User: The target is the DUF3562 domain-containing protein from Betaproteobacteria bacterium.

Target sequence (its residues carry no prefix): MQTPYENRDEEAFHQSVVNALAEEIRQPVENVRIVYESEFARLKSRAKVKNYLALLTSRRTREKLLGKPSE

Starting antibody Fv (heavy chain H: and light chain L:, each numbered sequentially): VH: EVQLVESGGGLVQPGGSLRLSCSASGFTSSMLFAHWVRQVPGKGLVWISFTSSNEGNPAYADSVRGRFIISRDNAKNTLYLEMNNLRGEDTAVYYCARDTSLSEDWGQGTLVTVSS VL: DIQLTQSPDSLAVSLGERATINCKSSQSLVDDIDGDNLLNWYQQRPGQPPRLLIHWASTLLSGVPDRFSGSGFGTDFTLTITSLQAEDVAIYYCQQERDPSWTFGQGTKLEIK

Computed backbone of the complex, before any changes:
């Protein structure tokens, strides 16, 4: 599966976000990464501030993994 | 337990400079996303700056752009605000805030007074 | 910039009664992908830093009493506190996070009548 990231520096940053989220919600990193990358790819083209998109993606990933409705 | 502690506030003359620090206590604290927010005593909250751990895309309020620089030392889990060309209107309590997927953590604030 | 205007500026309410605080945004706070309202509510007790109470209009953070609730859509939002308690004396702020340049309402001071 190709990643939604543009380069290796971007990939490393998002991996840090995924690792932090996995720790926060006590879920396996691989499960979190799969959902996170799907959400990031969906949201990627709409961000005005790219690094803030990572935070938004992290929160939506949490909602999907913990069962909160999104829409 | 995560705690954020701001330091480096004090009295400074107009045109002067000051650097604020915000350090997290604890071994596993992460400051992937962080803000500085200020509050003039007795007044409301005003956002100042945002950064992420890669530091590539900080954001600033117009009132401080070009004078304030947000930065961080990821190894020390510490956030900084370098404040230059300080003015009287910069007098405030400065808070750091850690923004996470679950919550926000705020420090107690550090007072900066800009006065002749 | 997105401007947030709260009403009233101050409010005095008897213990056990309902308090209502309104926040109006100069622009819609609806996220264009998932439809969430990107408006938060904070409490600041005297001498303390702000505390996030409500995320995205209506989601209570862990540890926030269920007497707090939020509602609203688009540009108009409401914080409601039922069965007011003495520890609820504080200044309440709405805040938008549609982008990283947060803006806050001017605050509403809540007191016991």
């Amino acid at each position: 599966m190709q990643t939604p990231y543009e380069n290796r520096d971007e990939e490393a940053f998002h991996q840090s976000v995924v690792n932090a989220l996995a720790e926060e919600i006590r879920q396996p990193v691989e499960n979190v990464r799969i959902v996170y990358e799907s959400e990031f790819a969906r949201l990627k083209s709409r961000a005005k501030v790219k690094n803030y998109l990572a935070l938004l993606t992290s929160r939506r990933t949490r909602e999907k993994l913990l069962g909160k409705p999104s829409e | 337990e995560v705690q954020l502690v701001e330091s480096g506030g004090g009295l400074v003359q107009p045109g002067g400079s000051l650097r604020l620090s915000c350090s997290a206590s604890g071994f596993t604290s992460s400051m992937l996303f962080a803000h500085w927010v200020r509050q003039v005593p007795g007044k409301g909250l005003v956002w100042i700056s945002f950064t992420s751990s890669n530091e590539g895309n900080p954001a600033y309020a117009d009132s401080v752009r070009g004078r304030f620089i947000i930065s961080r030392d990821n190894a020390k889990n510490t956030l900084y605000l370098e404040m230059n060309n300080l003015r009287g209107e910069d007098t405030a309590v400065y808070y750091c805030a850690r923004d996470t997927s679950l919550s926000e953590d705020w420090g107690q604030g550090t007072l900066v007074t800009v006065s002749s | 910039d997105i401007q947030l205007t709260q009403s009233p500026d101050s409010l005095a309410v008897s213990l056990g009664e309902r308090a209502t605080i309104n926040c109006k945004s100069s622009q819609s706070l609806v996220d264009d992908i998932d439809g969430d309202n990107l408006l938060n509510w904070y409490q600041q007790r005297p001498g303390q830093p702000p505390r996030l109470l409500i995320h995205w209009a209506s989601t209570l953070l862990s540890g926030v009493p269920d007497r707090f609730s939020g509602s609203g859509f688009g540009t108009d939002f409401t914080l409601t506190i039922t069965s007011l308690q003495a520890e609820d004396v504080a200044i309440y702020y709405c805040q938008q996070e549609r982008d990283p340049s947060w803006t806050f309402g001017q605050g509403t001071k809540l007191e016991i009548k």

Advisor: The structures and binding effects that follow, however plausible, are computed predictions and have not been measured.

User: H:L32D: keep or toss, binding-wise?

Advisor: Toss; predicted binding worsens sharply. H:Leu32, in CDR-H1, rests against Ser16 and Val17 on a target helix. With aspartate, the antibody has no reliable placement on the target. A charge probably fits poorly against the valine, where it would shed water without finding a partner. The starting design remains the template, the best so far, on which the next swap is made.

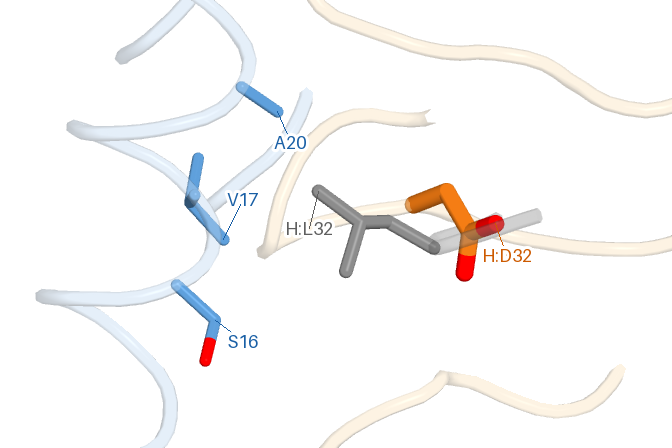
H:L32D overlaid on the earlier pose near Ser16, Val17 and Ala20, with the old side chain gray, the new one orange and target residues blue. The close-ups each come from a single predicted structure, whose polar contacts are dashed; only those that persist from model to model count as bonds in the text.

User: What would you expect from H:L102I?

Advisor: Expect roughly unchanged binding. Isoleucine at this CDR-H3 position lies against Glu24 and Arg62 just as the similarly sized leucine does. H:Ser29 picks up Ala20, while H:Ser101 loses its hydrogen bond to Glu24. The template keeps leucine.

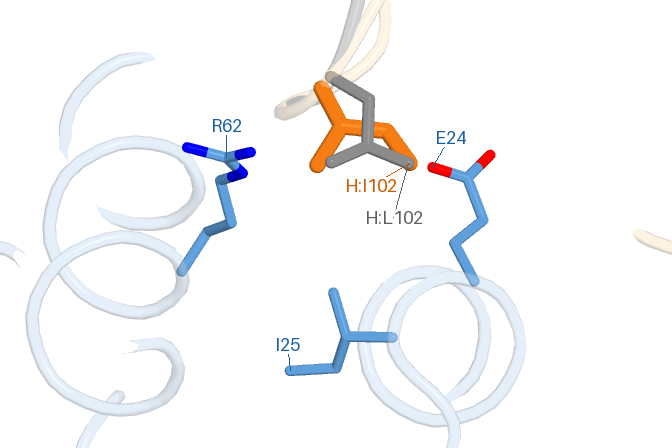
H:L102I beside Glu24, Ile25 and Arg62.

User: Would H:F33V/H:N54I bind less well than the template?

Advisor: Yes, less well, by prediction. H:Phe33 in CDR-H1 covers a hydrophobic patch of Phe13, Val17, Ala54 and Leu55, whereas the smaller valine reaches only Tyr52 and Leu55. In CDR-H2, H:Ile54 still meets Phe13 but cannot make asparagine's hydrogen bond to Asn51. The pose shifts, and H:Ser52 loses its bond to Asn51 too. Either swap could be responsible, and both are dropped.

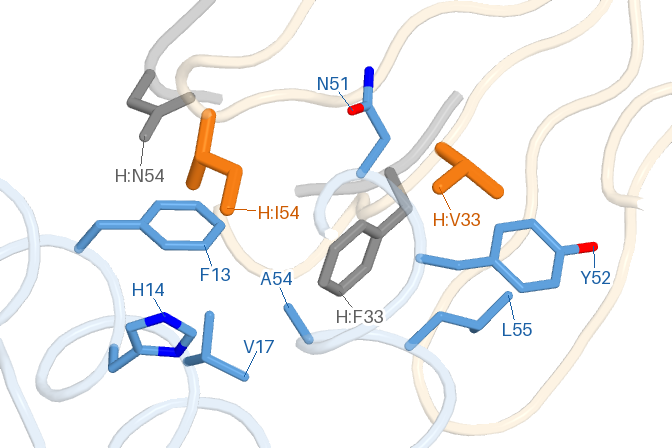
H:F33V/H:N54I among Phe13, Val17, Asn51, Tyr52, Ala54 and Leu55.

User: Real talk, is H:G56W/L:D36L bad news for binding?

Advisor: No, the prediction is neutral. H:Gly56 in CDR-H2 only grazes Asn51, while tryptophan reaches Asp9. In CDR-L1, L:Leu36 leans on Arg60, giving up aspartate's salt bridge to it but also escaping the like charge of Glu63. L:Asp31 gains a salt bridge with Arg46. Gains and losses may cancel, and the template stands.

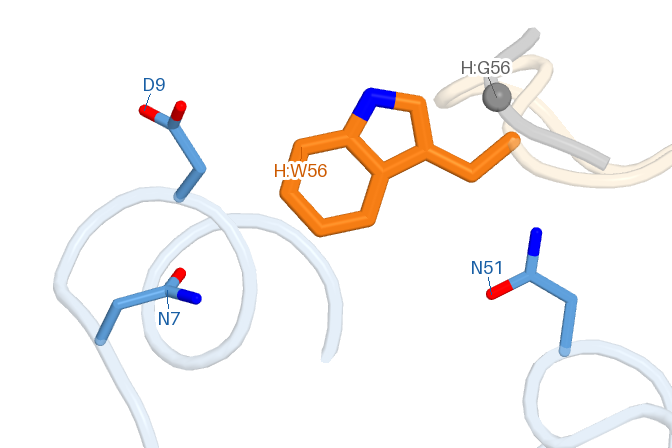
H:G56W near Asn7, Asp9 and Asn51.

User: Is complex formation favored or disfavored by H:S101R/L:D34P?

Advisor: Strongly disfavored in the model, which finds no dependable pose. H:Ser101 in CDR-H3 nestles against Ser58 and Arg59, hydrogen bonding to Glu24 and, through its backbone, Arg62. Arginine would bring bulk and positive charge between two target arginines. Proline in CDR-L1 also removes L:Asp34's salt bridges to Arg42 and Arg60. This step cannot apportion the blame, and neither swap is kept.

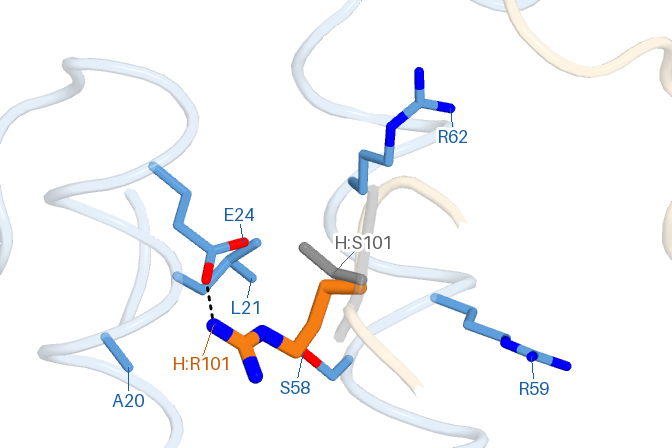
H:S101R with Glu24, Ser58, Arg59 and Arg62.

User: H:S103N: keep or toss?

Advisor: Either; predicted binding is unaffected. H:Ser103 in CDR-H3 merely brushes Arg59, and asparagine makes no lasting contact, so little seems at stake. Serine stays.

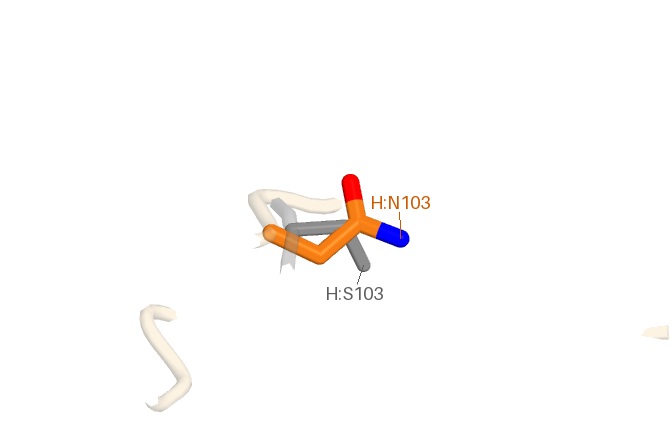
H:S103N, with no target residue close enough to be drawn.

User: What would you expect if H:S30G/H:T100S were applied?

Advisor: Expect about the same binding. Neither serine nor glycine at H:30, in CDR-H1, holds on to the target. In CDR-H3, H:Thr100's backbone hydrogen bond to Arg59 gives way to light contact between serine and Glu24, Leu55 and Arg59, while H:Ser29 settles against Ala20. That backbone bond appears dispensable. The template is unchanged.

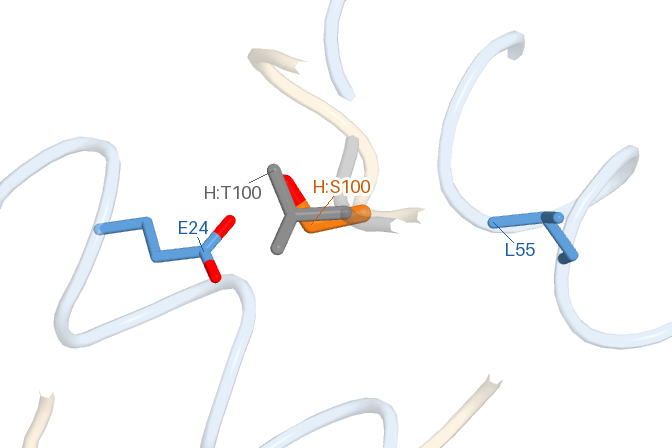
H:T100S near Glu24 and Leu55.

User: Would L:R98Y bind less well than the template?

Advisor: Yes, it is predicted to bind less well. L:Arg98 in CDR-L3 only skims Tyr52, and tyrosine only skims Lys48, which explains little. The cost may be indirect: H:Ser52 and H:Asn54 both lose hydrogen bonds to Asn51, although the H:Asn57 backbone gains one. Arginine stays.

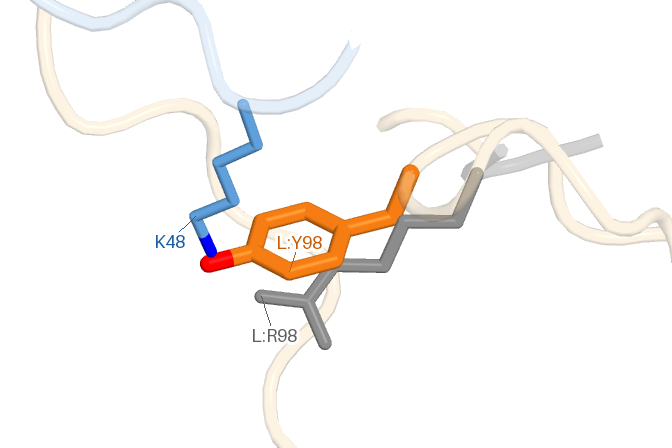
L:R98Y near Lys48.

User: Real talk, is H:T100R bad news?

Advisor: No, good news: predicted binding rises. Arginine loses threonine's backbone bond to Arg59 and only grazes Glu24, Leu55 and Arg59, much as serine does in step 7. Its neighbors adjust, though: H:Ser101 trades packing on Ser58 for Arg62, and the H:Leu102 backbone bonds to Glu24. A better seated loop, or positive charge near Glu24, may explain the gain, though no salt bridge appears. This becomes the template.

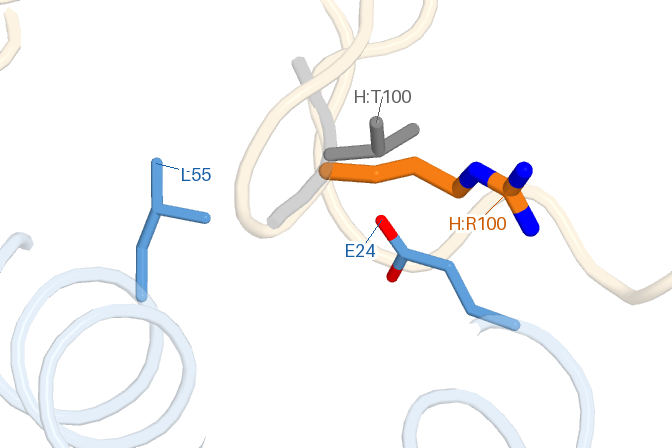
H:T100R near Glu24 and Leu55.

User: Is complex formation favored or disfavored by H:N54R/H:D99V?

Advisor: Favored, as modeled. In this template H:Asn54 simply rests on Phe13; arginine keeps that contact and extends to Glu10, whose charge should suit it. In CDR-H3, H:Val99 gives up aspartate's salt bridge with Arg59 but stays on Leu55, plausibly a better neighbor for a nonpolar side chain. H:Ser101 adds hydrogen bonds to Glu24 and Arg62. Neither swap can be credited alone, and both join the template.

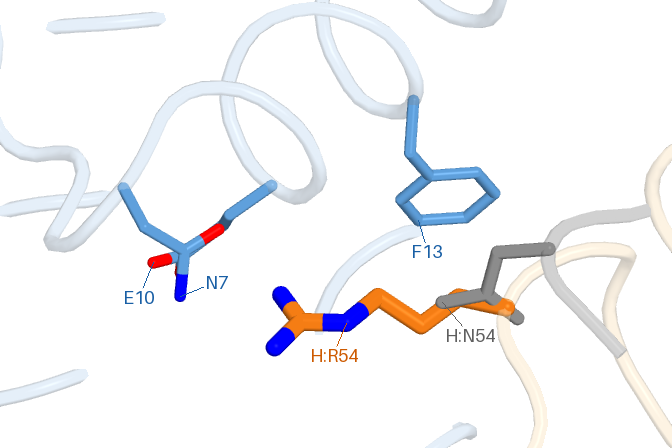
H:N54R with Asn7, Glu10 and Phe13.

User: H:S52T/L:I33V: keep or toss?

Advisor: Either; computed binding holds steady. Threonine in CDR-H2 meets Phe13 as serine does, and valine in CDR-L1 meets Leu43 and Arg46 as isoleucine does. H:Ser101 loses a hydrogen bond to Arg62, at no evident cost. Neither swap is carried forward.

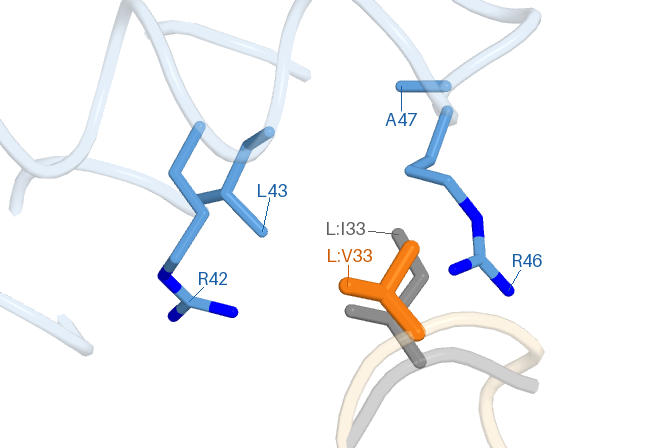
L:I33V beside Arg42, Leu43, Arg46 and Ala47.

User: What would you expect from H:S103N/L:D36F?

Advisor: Expect little change in binding. H:Ser103 now just brushes Glu24, and asparagine hydrogen bonds to it through both backbone and side chain. L:Phe36 lies against Arg60 and Glu63, forfeiting aspartate's salt bridges to Arg60 and Lys68 while removing the repulsion from Glu63. The new contacts may just offset the lost ones. The template stands.

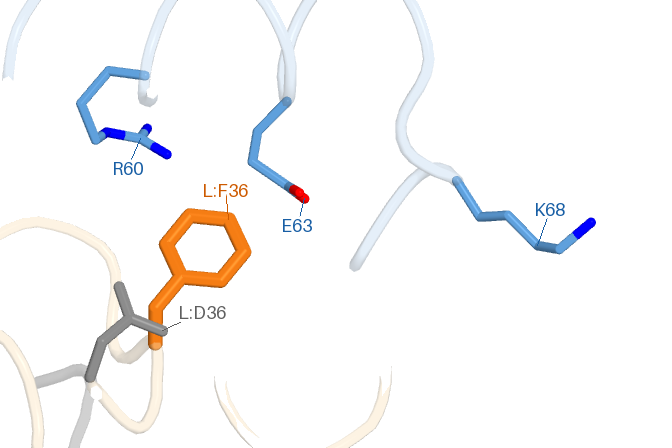
L:D36F with Arg60, Glu63 and Lys68.

User: Would L:D34P alone bind less well than the template?

Advisor: Yes, the prediction is weaker binding. L:Asp34 forms salt bridges with Arg42 and Arg60, which uncharged proline hardly reaches. L:Ile33 also slips off Leu43, perhaps because proline constrains the loop. Aspartate stays. The drop is milder than in step 5, suggesting that H:S101R adds harm there, though the templates differ.

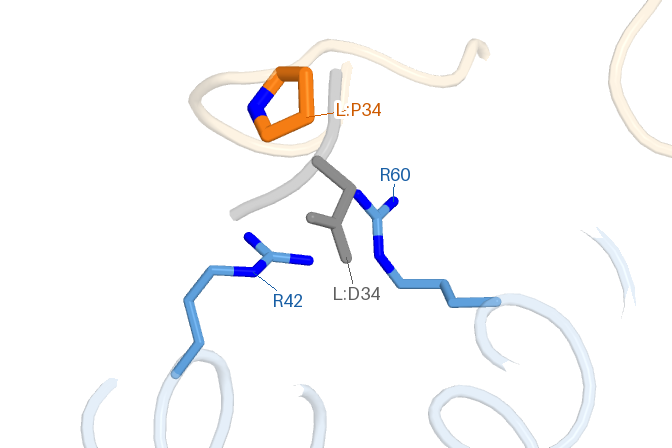
L:D34P near Arg42 and Arg60, with the old binder overlaid on the new pose.

User: Real talk, is H:S52T/L:D36E bad news for binding?

Advisor: No, it's neutral news in the model. H:Thr52 again sits on Phe13. L:Glu36 reproduces aspartate's salt bridges with Arg60 and Lys68, along with its unfavorable closeness to Glu63, so the longer side chain seems to change little. Neither is adopted.

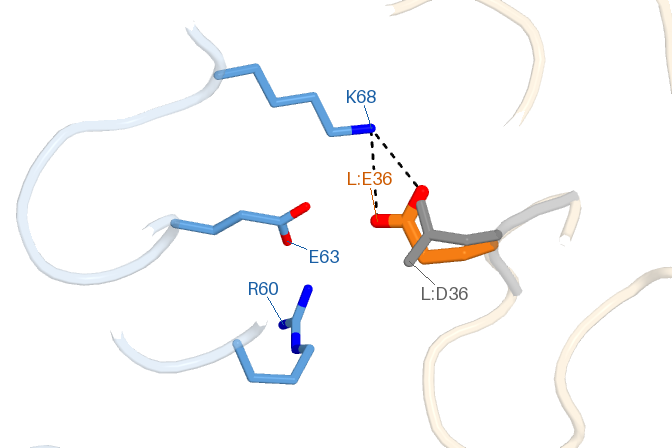
L:D36E with Arg60, Glu63 and Lys68.

User: Is complex formation favored or disfavored by L:I33V alone?

Advisor: Neither; it is predicted to be unaffected. Valine retains isoleucine's contacts with Leu43 and Arg46, and nothing else shifts, so the extra carbon appears unnecessary. The template keeps isoleucine.

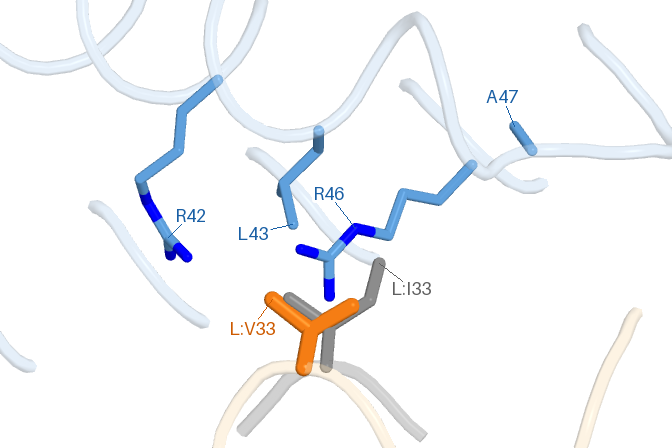
L:I33V against Arg42, Leu43, Arg46 and Ala47.

User: L:D31F: keep or toss?

Advisor: Toss; modeled binding worsens. L:Asp31 in CDR-L1 forms a salt bridge with Arg60. Phenylalanine instead lies against Leu43 and Leu56, while L:Ile33 loses Leu43 and H:Ser101 loses a hydrogen bond to Arg62. The new hydrophobic contact apparently does not repay the lost charge pair.

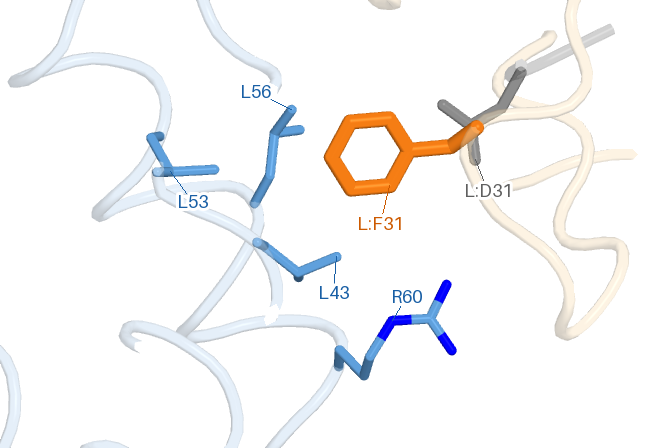
L:D31F among Leu43, Leu53, Leu56 and Arg60.

User: What would you expect from H:L102Y/L:D31S?

Advisor: Expect weaker binding, likely. H:Tyr102 keeps leucine's backbone bond to Glu24 and contact with Arg62, adds Glu63 and Pro69, and hydrogen bonds to Glu63. L:Ser31, however, loses the Arg60 salt bridge and makes no stable contact. That echoes step 16 and points to the missing aspartate, although tyrosine's own effect is not isolated. Both are dropped.

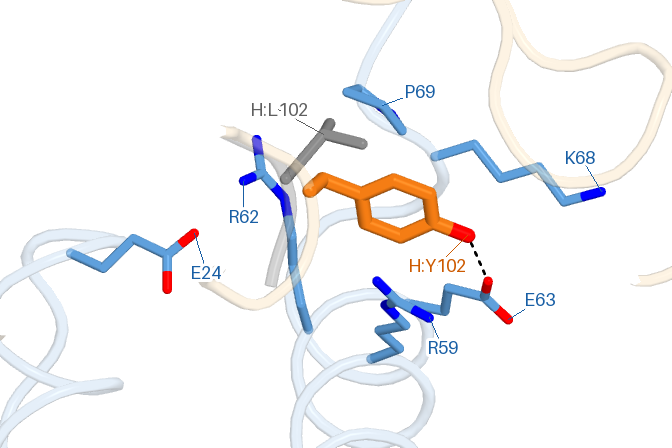
H:L102Y with Glu24, Arg62, Glu63 and Pro69.

User: Which design is best overall?

Advisor: The template from step 10, carrying H:N54R/H:D99V/H:T100R. It is predicted to bind far better than the start, with moderate confidence in the modeled interface.

Its sequence: VH: EVQLVESGGGLVQPGGSLRLSCSASGFTSSMLFAHWVRQVPGKGLVWISFTSSREGNPAYADSVRGRFIISRDNAKNTLYLEMNNLRGEDTAVYYCARVRSLSEDWGQGTLVTVSS VL: DIQLTQSPDSLAVSLGERATINCKSSQSLVDDIDGDNLLNWYQQRPGQPPRLLIHWASTLLSGVPDRFSGSGFGTDFTLTITSLQAEDVAIYYCQQERDPSWTFGQGTKLEIK

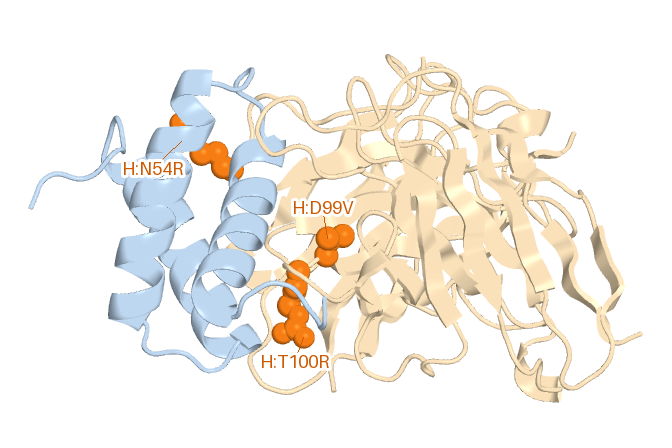
The whole final complex, with the target pale blue, the binder pale orange and side chains that differ from the start as orange spheres.

User: What does this target want from a binder?

Advisor: The predictions favor nonpolar cover over Phe13, Val17, Tyr52, Ala54 and Leu55, supplied by H:Leu32, H:Phe33, H:Phe50 and H:Val99. They favor arginine at H:100, beside Glu24, and at H:54, beside Glu10, though the latter is only seen together with H:Val99. Small, polar H:Ser101 fits among Glu24, Arg59 and Arg62.

On the light chain, they favor aspartate at L:31 and L:34, facing Arg60 and Arg42. L:Glu97 pairs with Arg59 and L:Trp56 lies across Arg59 and Arg60, though neither is varied. L:36, caught between opposite charges, appears tolerant, as does H:103, and similar side chains serve at H:52, H:102 and L:33.

The predictions argue against aspartate at H:32, losing the charge at L:31 or L:34, and tyrosine at L:98. Shrinking H:Phe33 and putting arginine at H:101 also look risky, although each appears only alongside another swap.